The target is peroxiredoxin from Leptospirillum.

Target sequence: MKMAIIATQGSHTALINLLTTVMAGAVSEISVRVLFRDEALFRLERKRAKTIVLSEIFGTEHSSIRHQLDEMKLLDLPGLLQNAKSQGDVRLYACSSSMAIFSMEKKDLVDGIDDVRGMTSFLLDEVLEAQTVLCF

Starting minibinder: SEQLILAYFLSPAGLQDAIYEAIYYVEQSEGLDEEREQLKDLLAYSRGSDDTREIARRLIPILRAIIAKVKDPEIKRRLEKMLEYLEKSYPNQ

Folding the sequences together gives this model.
């Protein structure tokens, strides 16, 4: 079975939700393929991945929420990404158009990104063959 | 499914994504400087035009030229698949 995911959201909690879904797929012996686009990719640059970006809707609760996430061991996005990949057949891709628009190179991304792929190759190679398609 | 991918190429955004992807592959390859410049010119045209038929008409022969020259078999396979679906979306090009 294959799960294909297009990830676009860049808030910390959106990325946690994405990575816990990847983990759930991997531990269930589902092949998981993720294309990171837009804000989600922007957040995975090495210089940004350790900075916590919470949704504006949390308002004055940012410090409290950050503390709770720390207590739950959910602050380290690069670490969570590596942990999710370790659970099974997971391949993570950076979107070529987003890389170009943001002037990013593959070497600037966190460890664990397997390749640069375009939306076209992701649709044709992963989405067409997936039993489950999710967007975050 | 397949219909969604075909419809994706009918949009200017979908064609722009394909051009960006092709540029990425050309930048990973040697001997494709002319095709790289053609793709950049086409990308620039696509930012000022919603004429998806014309964008596709120009993209198809550029892709064929790249496919003929590229040596990496995985890049070649990806571009061939892109070309196949592009031609399905614009069958009278």
């Amino acid at each position: 079975m294959k799960m294909a995911i297009i990830a676009t959201q860049g808030s910390h909690t959106a990325l946690i939700n994405l990575l816990t879904t990847v983990m759930a797929g991997a531990v269930s012996e589902i092949s998981v393929r993720v294309l990171f686009r837009d804000e989600a990719l922007f957040r995975l640059e090495r210089k940004r991945a350790k900075t916590i970006v919470l949704s504006e809707i949390f308002g004055t609760e940012h410090s409290s929420i950050r503390h709770q996430l720390d207590e739950m061991k959910l602050l380290d996005l690069p670490g969570l990404l590596q942990n999710a990949k370790s659970q099974g057949d997971v391949r993570l891709y950076a979107c070529s158009s987003s890389m170009a628009i943001f002037s990013m190179e593959k070497k600037d991304l966190v460890d664990g990104i397997d390749d640069v792929r375009g939306m076209t190759s992701f649709l044709l190679d992963e989405v067409l063959e997936a039993q489950t398609v999710l967007c975050f | 499914s397949e219909q969604l991918i075909l419809a994706y190429f009918l949009s200017p955004a979908g064609l722009q994504d394909a051009i960006y992807e092709a540029i990425y592959y050309v930048e990973q390859s040697e001997g494709l400087d002319e095709e790289r410049e053609q793709l950049k010119d086409l990308l620039a045209y696509s930012r000022g035009s919603d004429d998806t038929r014309e964008i596709a008409r120009r993209l198809i022969p550029i892709l064929r030229a790249i496919i003929a020259k590229v040596k990496d078999p995985e890049i070649k396979r990806r571009l061939e698949k892109m070309l196949e679906y592009l031609e399905k979306s614009y069958p009278n090009q």

All structures and binding outcomes here are computed predictions, not measurements.

The first candidate makes the binder replacements E21F and R77L. E21, in helix 2, lies against target G118 and hydrogen-bonds to S121 and the backbone of T120 and S121, while binder R77, in helix 5, forms a salt bridge with target D125. Predicted binding is greatly reduced, and the binder can no longer be placed reliably. Neither hydrophobic side chain can reproduce those polar interactions, so either could be responsible.

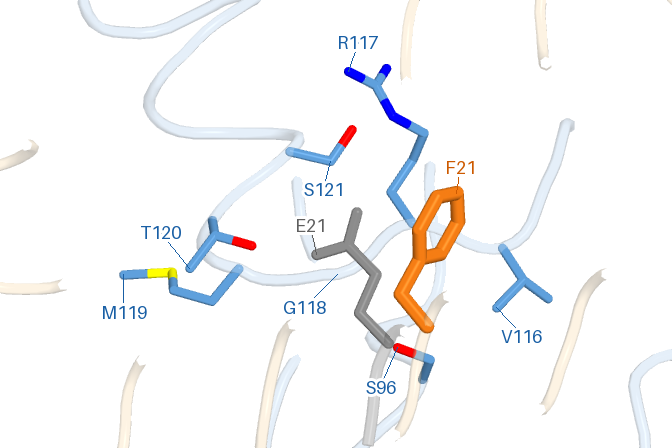
Binder E21F near target G118, T120 and S121, with the old side chain in gray, the new one in orange and target residues in blue. Each close-up shows one of several predicted models, with close polar atoms joined by dashes; only those that persist from model to model count as bonds in the text.

Next is Y8F alone, in helix 1, where the tyrosine rests against target M119 and L123. The calculation favors it, and it becomes the working design. F8 keeps the same neighbors, so the likely benefit is retaining the ring while removing a hydroxyl that is costly to bury against nonpolar side chains.

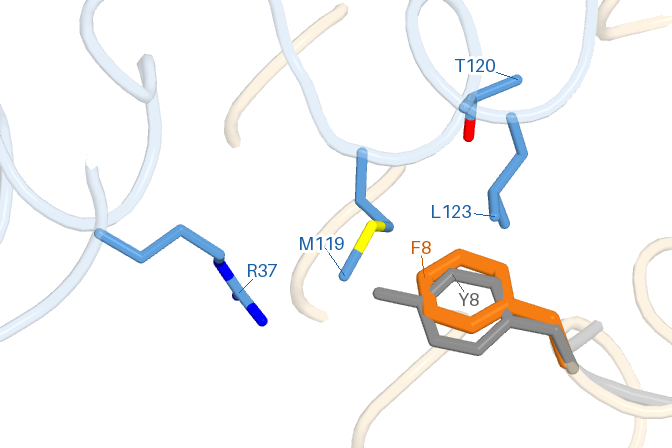
Binder Y8F beside target M119, T120 and L123.

F8G and Y85L change that ring and a helix 5 tyrosine that contacts target L124. This candidate ranks far lower. L85 still reaches target L124, but G8 has no lasting contact. Glycine probably leaves the hydrophobic patch uncovered and may loosen helix 1, though Y85L could contribute too.

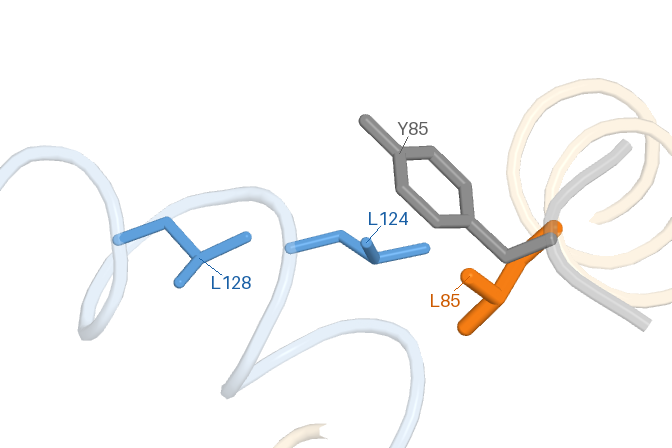
Binder Y85L with target L124 and L128.

S1E comes with Y20E. The binder's terminal serine only grazes target L128, whereas Y20, in helix 2, covers target S97, A100 and I101. Predicted binding is reduced. E1 remains peripheral, and E20 retains only target S97. A charged side chain is plausibly a poor substitute for a ring over this partly nonpolar surface.

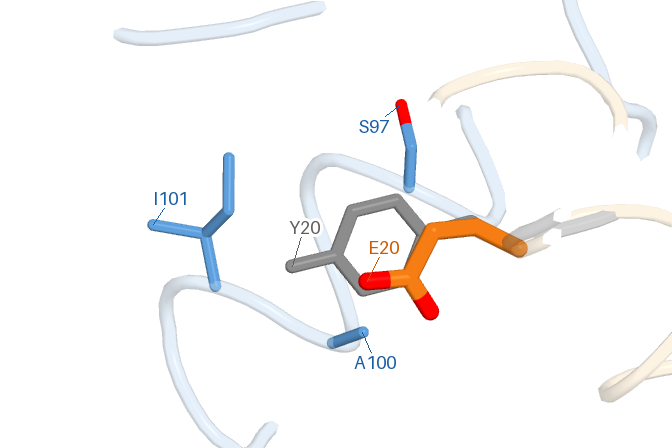
Binder Y20E facing target S97, A100 and I101.

I5V and F9A both sit in helix 1, where I5 contacts target L123, L124 and L128, and F9 meets target T120. The pair is disfavored. V5 no longer reaches target L124, and A9 makes no persistent contact. Shrinking both side chains may remove too much packing, but their effects cannot be separated here.

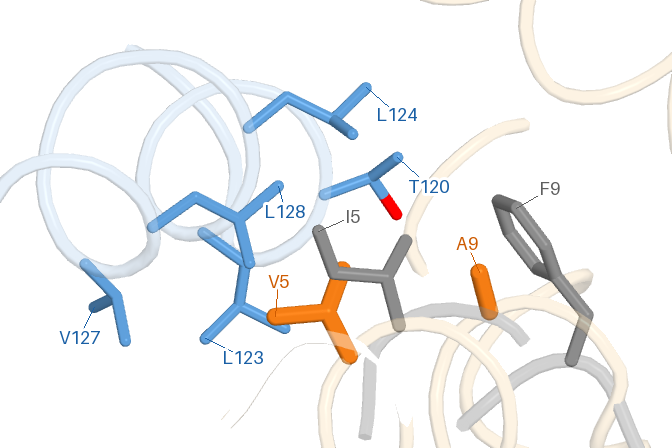
Binder I5V and F9A near target T120, L123, L124 and L128.

Another candidate combines I5L, at the same leucine patch, with R78Q in helix 5. In the working design, R78 forms a salt bridge with target D115 and lies along target R117 despite their like charges. Predicted binding falls sharply. L5 trades target L128 for T120, while Q78 hydrogen-bonds to the target's G118 backbone and has no salt bridge. Binder E21 also loses its backbone bonds to target T120 and S121, suggesting a disturbance that spreads across the interface.

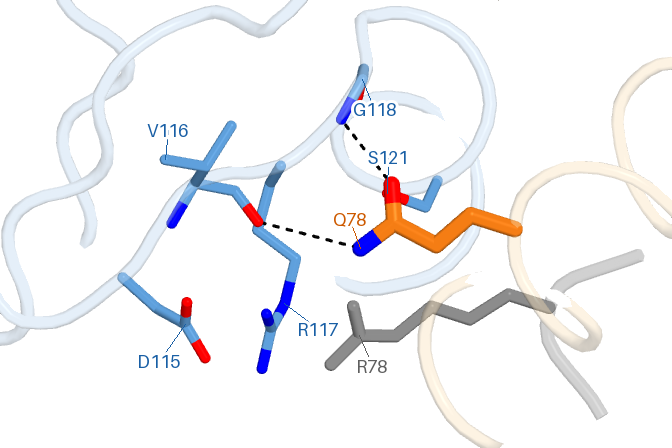
Binder R78Q beside target D115, R117 and G118.

F8A is paired with Y25N. F8 lies on target M119 and L123, while Y25, in helix 2, just brushes target G118 and S121. The candidate ranks lower. Neither new residue holds a target contact. As with glycine at position 8, the missing ring is the likelier cause, although neither candidate isolates it.

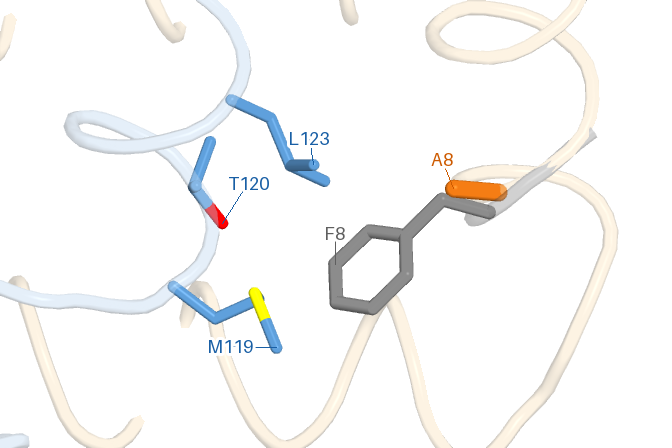
Binder F8A with target M119, T120 and L123.

R78N alone changes the arginine that pairs with target D115 and leans on R117. It is strongly disfavored by the calculation. N78 hydrogen-bonds to target S121, but the salt bridge is gone and binder E21 again loses its backbone bonds to target T120 and S121. Arginine's reach and charge appear to help seat the binder, and a new hydrogen bond does not make up for them.

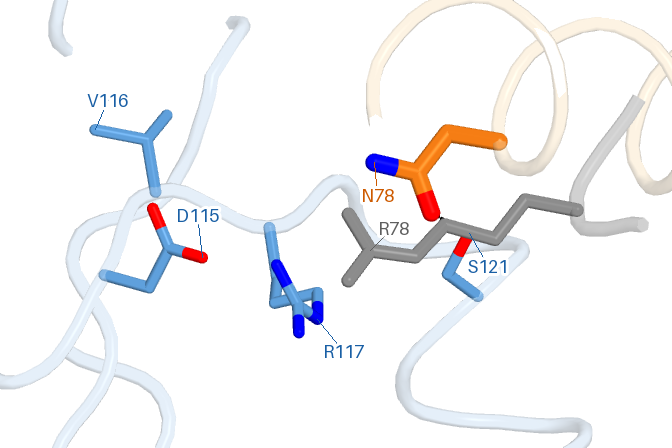
Binder R78N near target D115, R117 and S121.

I5V returns, now with A18T. I5 contacts the target's leucine patch, and A18, in helix 2, scarcely reaches target T120. Predicted binding is improved, and both replacements join Y8F in the working design. V5 touches target L124 and L128, while T18 fits against target T120 and hydrogen-bonds to it. Threonine offers both a methyl and a hydroxyl, which may explain the gain, but it is not tested alone. Since I5V also appears in a disfavored pair, its own value remains unclear.

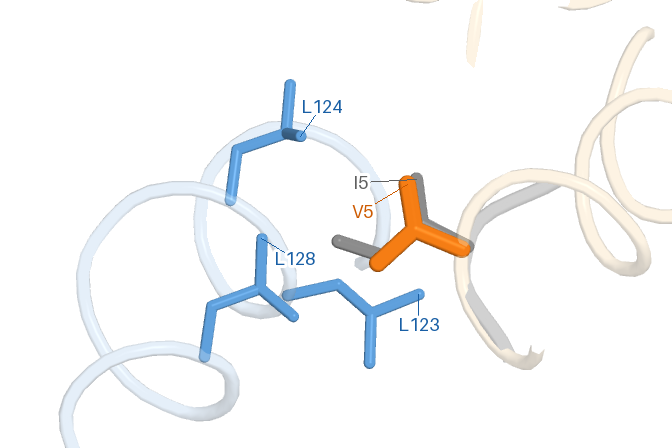
Binder I5V among target L123, L124 and L128.

F9L and D17E follow. F9 rests on target T120, and D17, in helix 2, forms a salt bridge with target R37 and a hydrogen bond with S97. This candidate ranks higher, so both replacements are carried forward. L9 only skims target T120, while E17 preserves the polar interactions and adds contact with target M119. Its extra methylene may supply packing without sacrificing the charge pair, though F9L may share the credit.

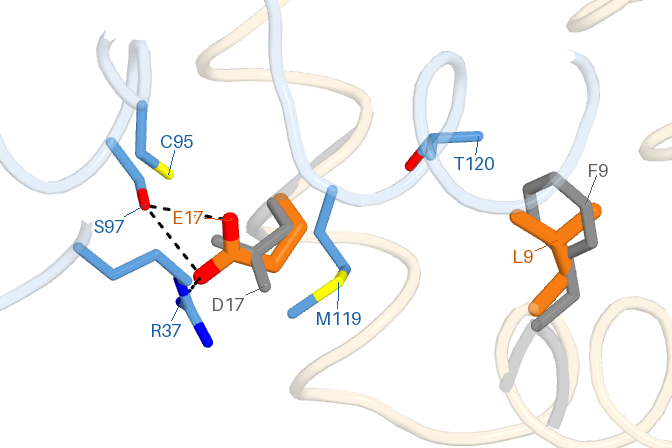
Binder D17E and F9L with target R37, S97, M119 and T120.

E2V and Y20T alter a helix 1 glutamate at the fringe of target L128 and the tyrosine now covering target S97 and A100. The calculation disfavors the combination. V2 gains firmer contact with target L128, but T20 loses target A100. This echoes Y20E and suggests that position 20 benefits from a ring broad enough to span the surface.

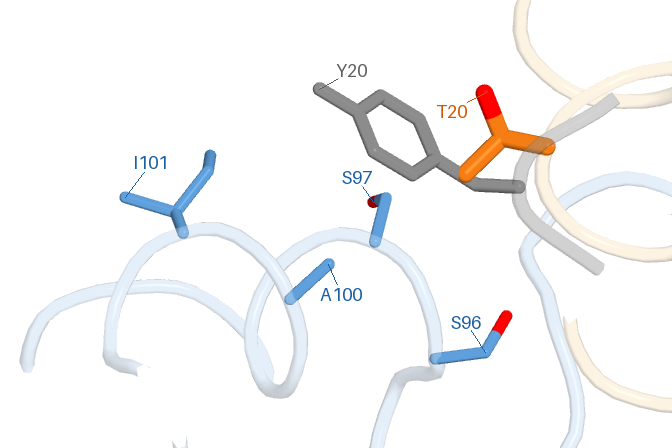
Binder Y20T opposite target S97, A100 and I101.

Y25E changes a residue with only glancing contact to target V116, R117, G118 and S121. Predicted binding is essentially unchanged, and the working design keeps Y25. E25 finds no stable partner, consistent with a position that contributes little to the interface.

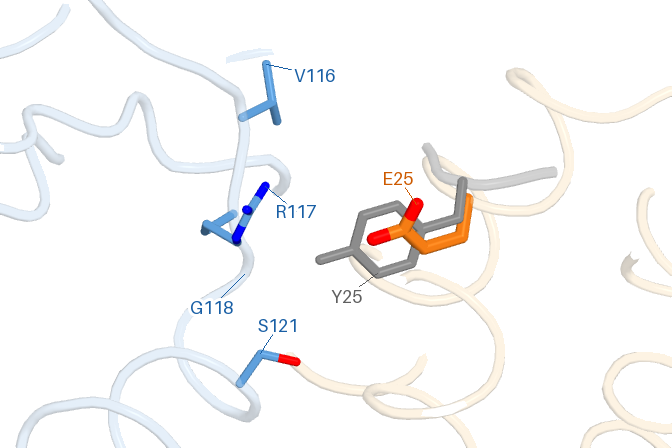
Binder Y25E near target V116, R117, G118 and S121.

R78H and Y85I revisit helix 5, replacing the partners of target D115 and L124, respectively. Together they rank lower. H78 contacts and hydrogen-bonds to target R117 and S121, and I85 still meets target L124. The missing salt bridge is again a plausible cause, although Y85I and shifts in helix 1 packing could also matter.

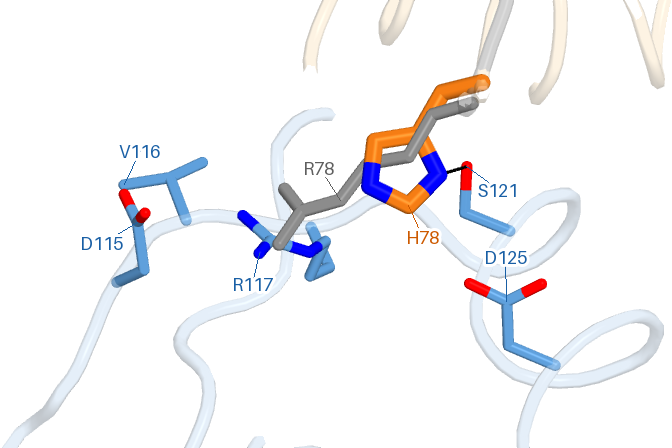
Binder R78H beside target D115, R117 and S121.

In helix 2, E17K is combined with Y24W. E17 engages target R37, S97 and M119, while Y24 lies over target S96 and V116. Predicted binding is much reduced. K17 keeps target M119 but loses the S97 hydrogen bond and puts a positive charge beside R37. W24 adds contact with target M99. Turning attraction into repulsion is the most likely explanation, and tryptophan's own effect stays unknown.

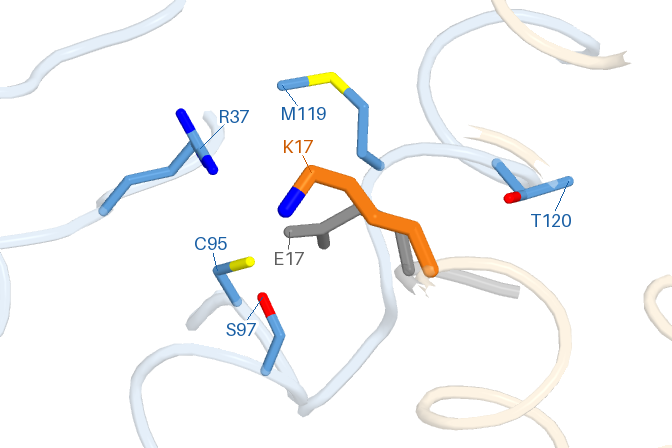
Binder E17K with target R37, S97 and M119.

E21D comes with K81L. E21 now hydrogen-bonds to the target's G118 and S121 backbone and the S121 side chain. Binder K81, in helix 5, lies against target L124, bonds to its backbone and forms a salt bridge with D125. The pair ranks far below the working design. D21 keeps the backbone bonds but misses the serine side chain, and L81 retains only nonpolar contact with target L124. Shorter reach at 21, lost charge at 81, or both could account for this.

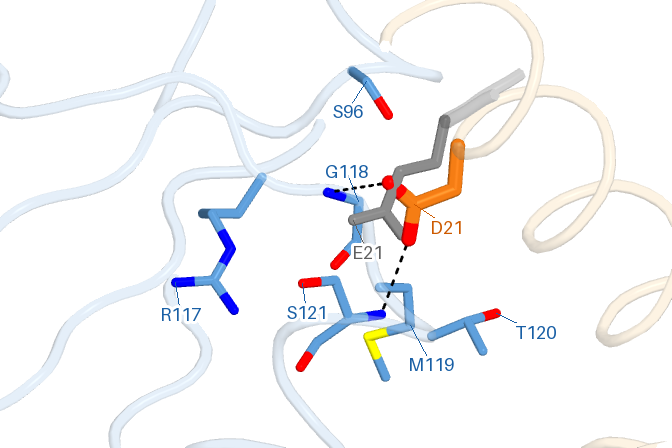
Binder E21D near target G118, T120 and S121.

R78Y puts an aromatic ring in place of the arginine contacting target D115 and R117. Predicted binding is reduced. Y78 lies against target R117 and S121 but forms no salt bridge. Every replacement tried here loses the D115 pairing. The candidates with histidine or tyrosine lose less than those with amides, perhaps because rings preserve more packing, though they are built on a different working design.

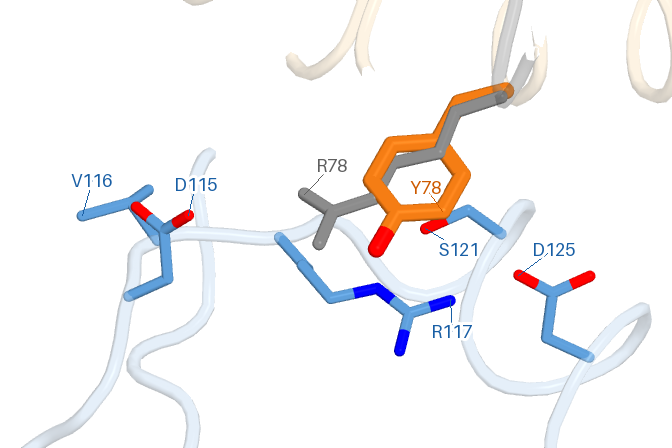
Binder R78Y alongside target D115, R117 and S121.

The best design overall carries I5V, Y8F, F9L, D17E and A18T. It ranks far higher than the starting design, and its interface is predicted with confidence.

Final sequence: SEQLVLAFLLSPAGLQETIYEAIYYVEQSEGLDEEREQLKDLLAYSRGSDDTREIARRLIPILRAIIAKVKDPEIKRRLEKMLEYLEKSYPNQ

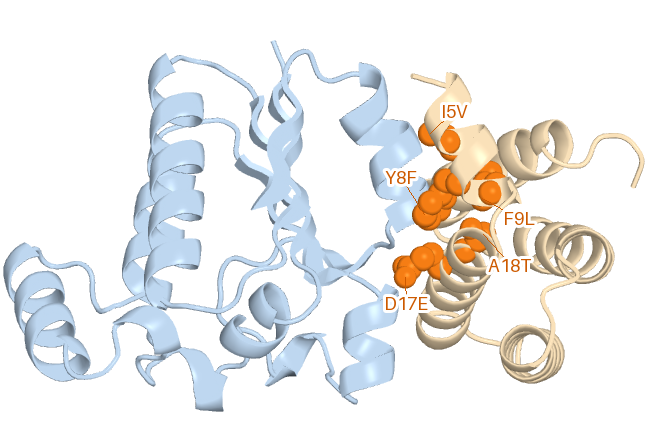
The whole final complex, with the target in pale blue, the binder in pale orange and side chains that differ from the start as orange spheres.

The predictions favor a binder that covers the target's M119 to L128 stretch with hydrophobic side chains and sets well-matched polar groups around it. On binder helix 1, that means phenylalanine at 8, the only gain shown by a single replacement. Valine at 5 and leucine at 9 are accommodated, although their separate benefits are unproven.

On binder helix 2, the favored arrangement has glutamate at 17 for target R37 and S97, threonine at 18 for target T120, and glutamate at 21 for target G118 and S121. Tyrosines at 20 and 24 cover target A100 and V116, respectively, while position 25 appears more permissive. On binder helix 5, arginine at 78, paired with target D115, has the clearest support. Binder R77 and K81 complement target D125, and binder M82 and Y85 add packing against target T120 and L124.

The calculation disfavors every replacement tried for binder R78. With the caution that the other evidence comes from paired changes, it also argues against tiny residues at 8 or 9, a positive charge at 17, losing the ring at 20, shortening 21, and making 21, 77 or 81 hydrophobic.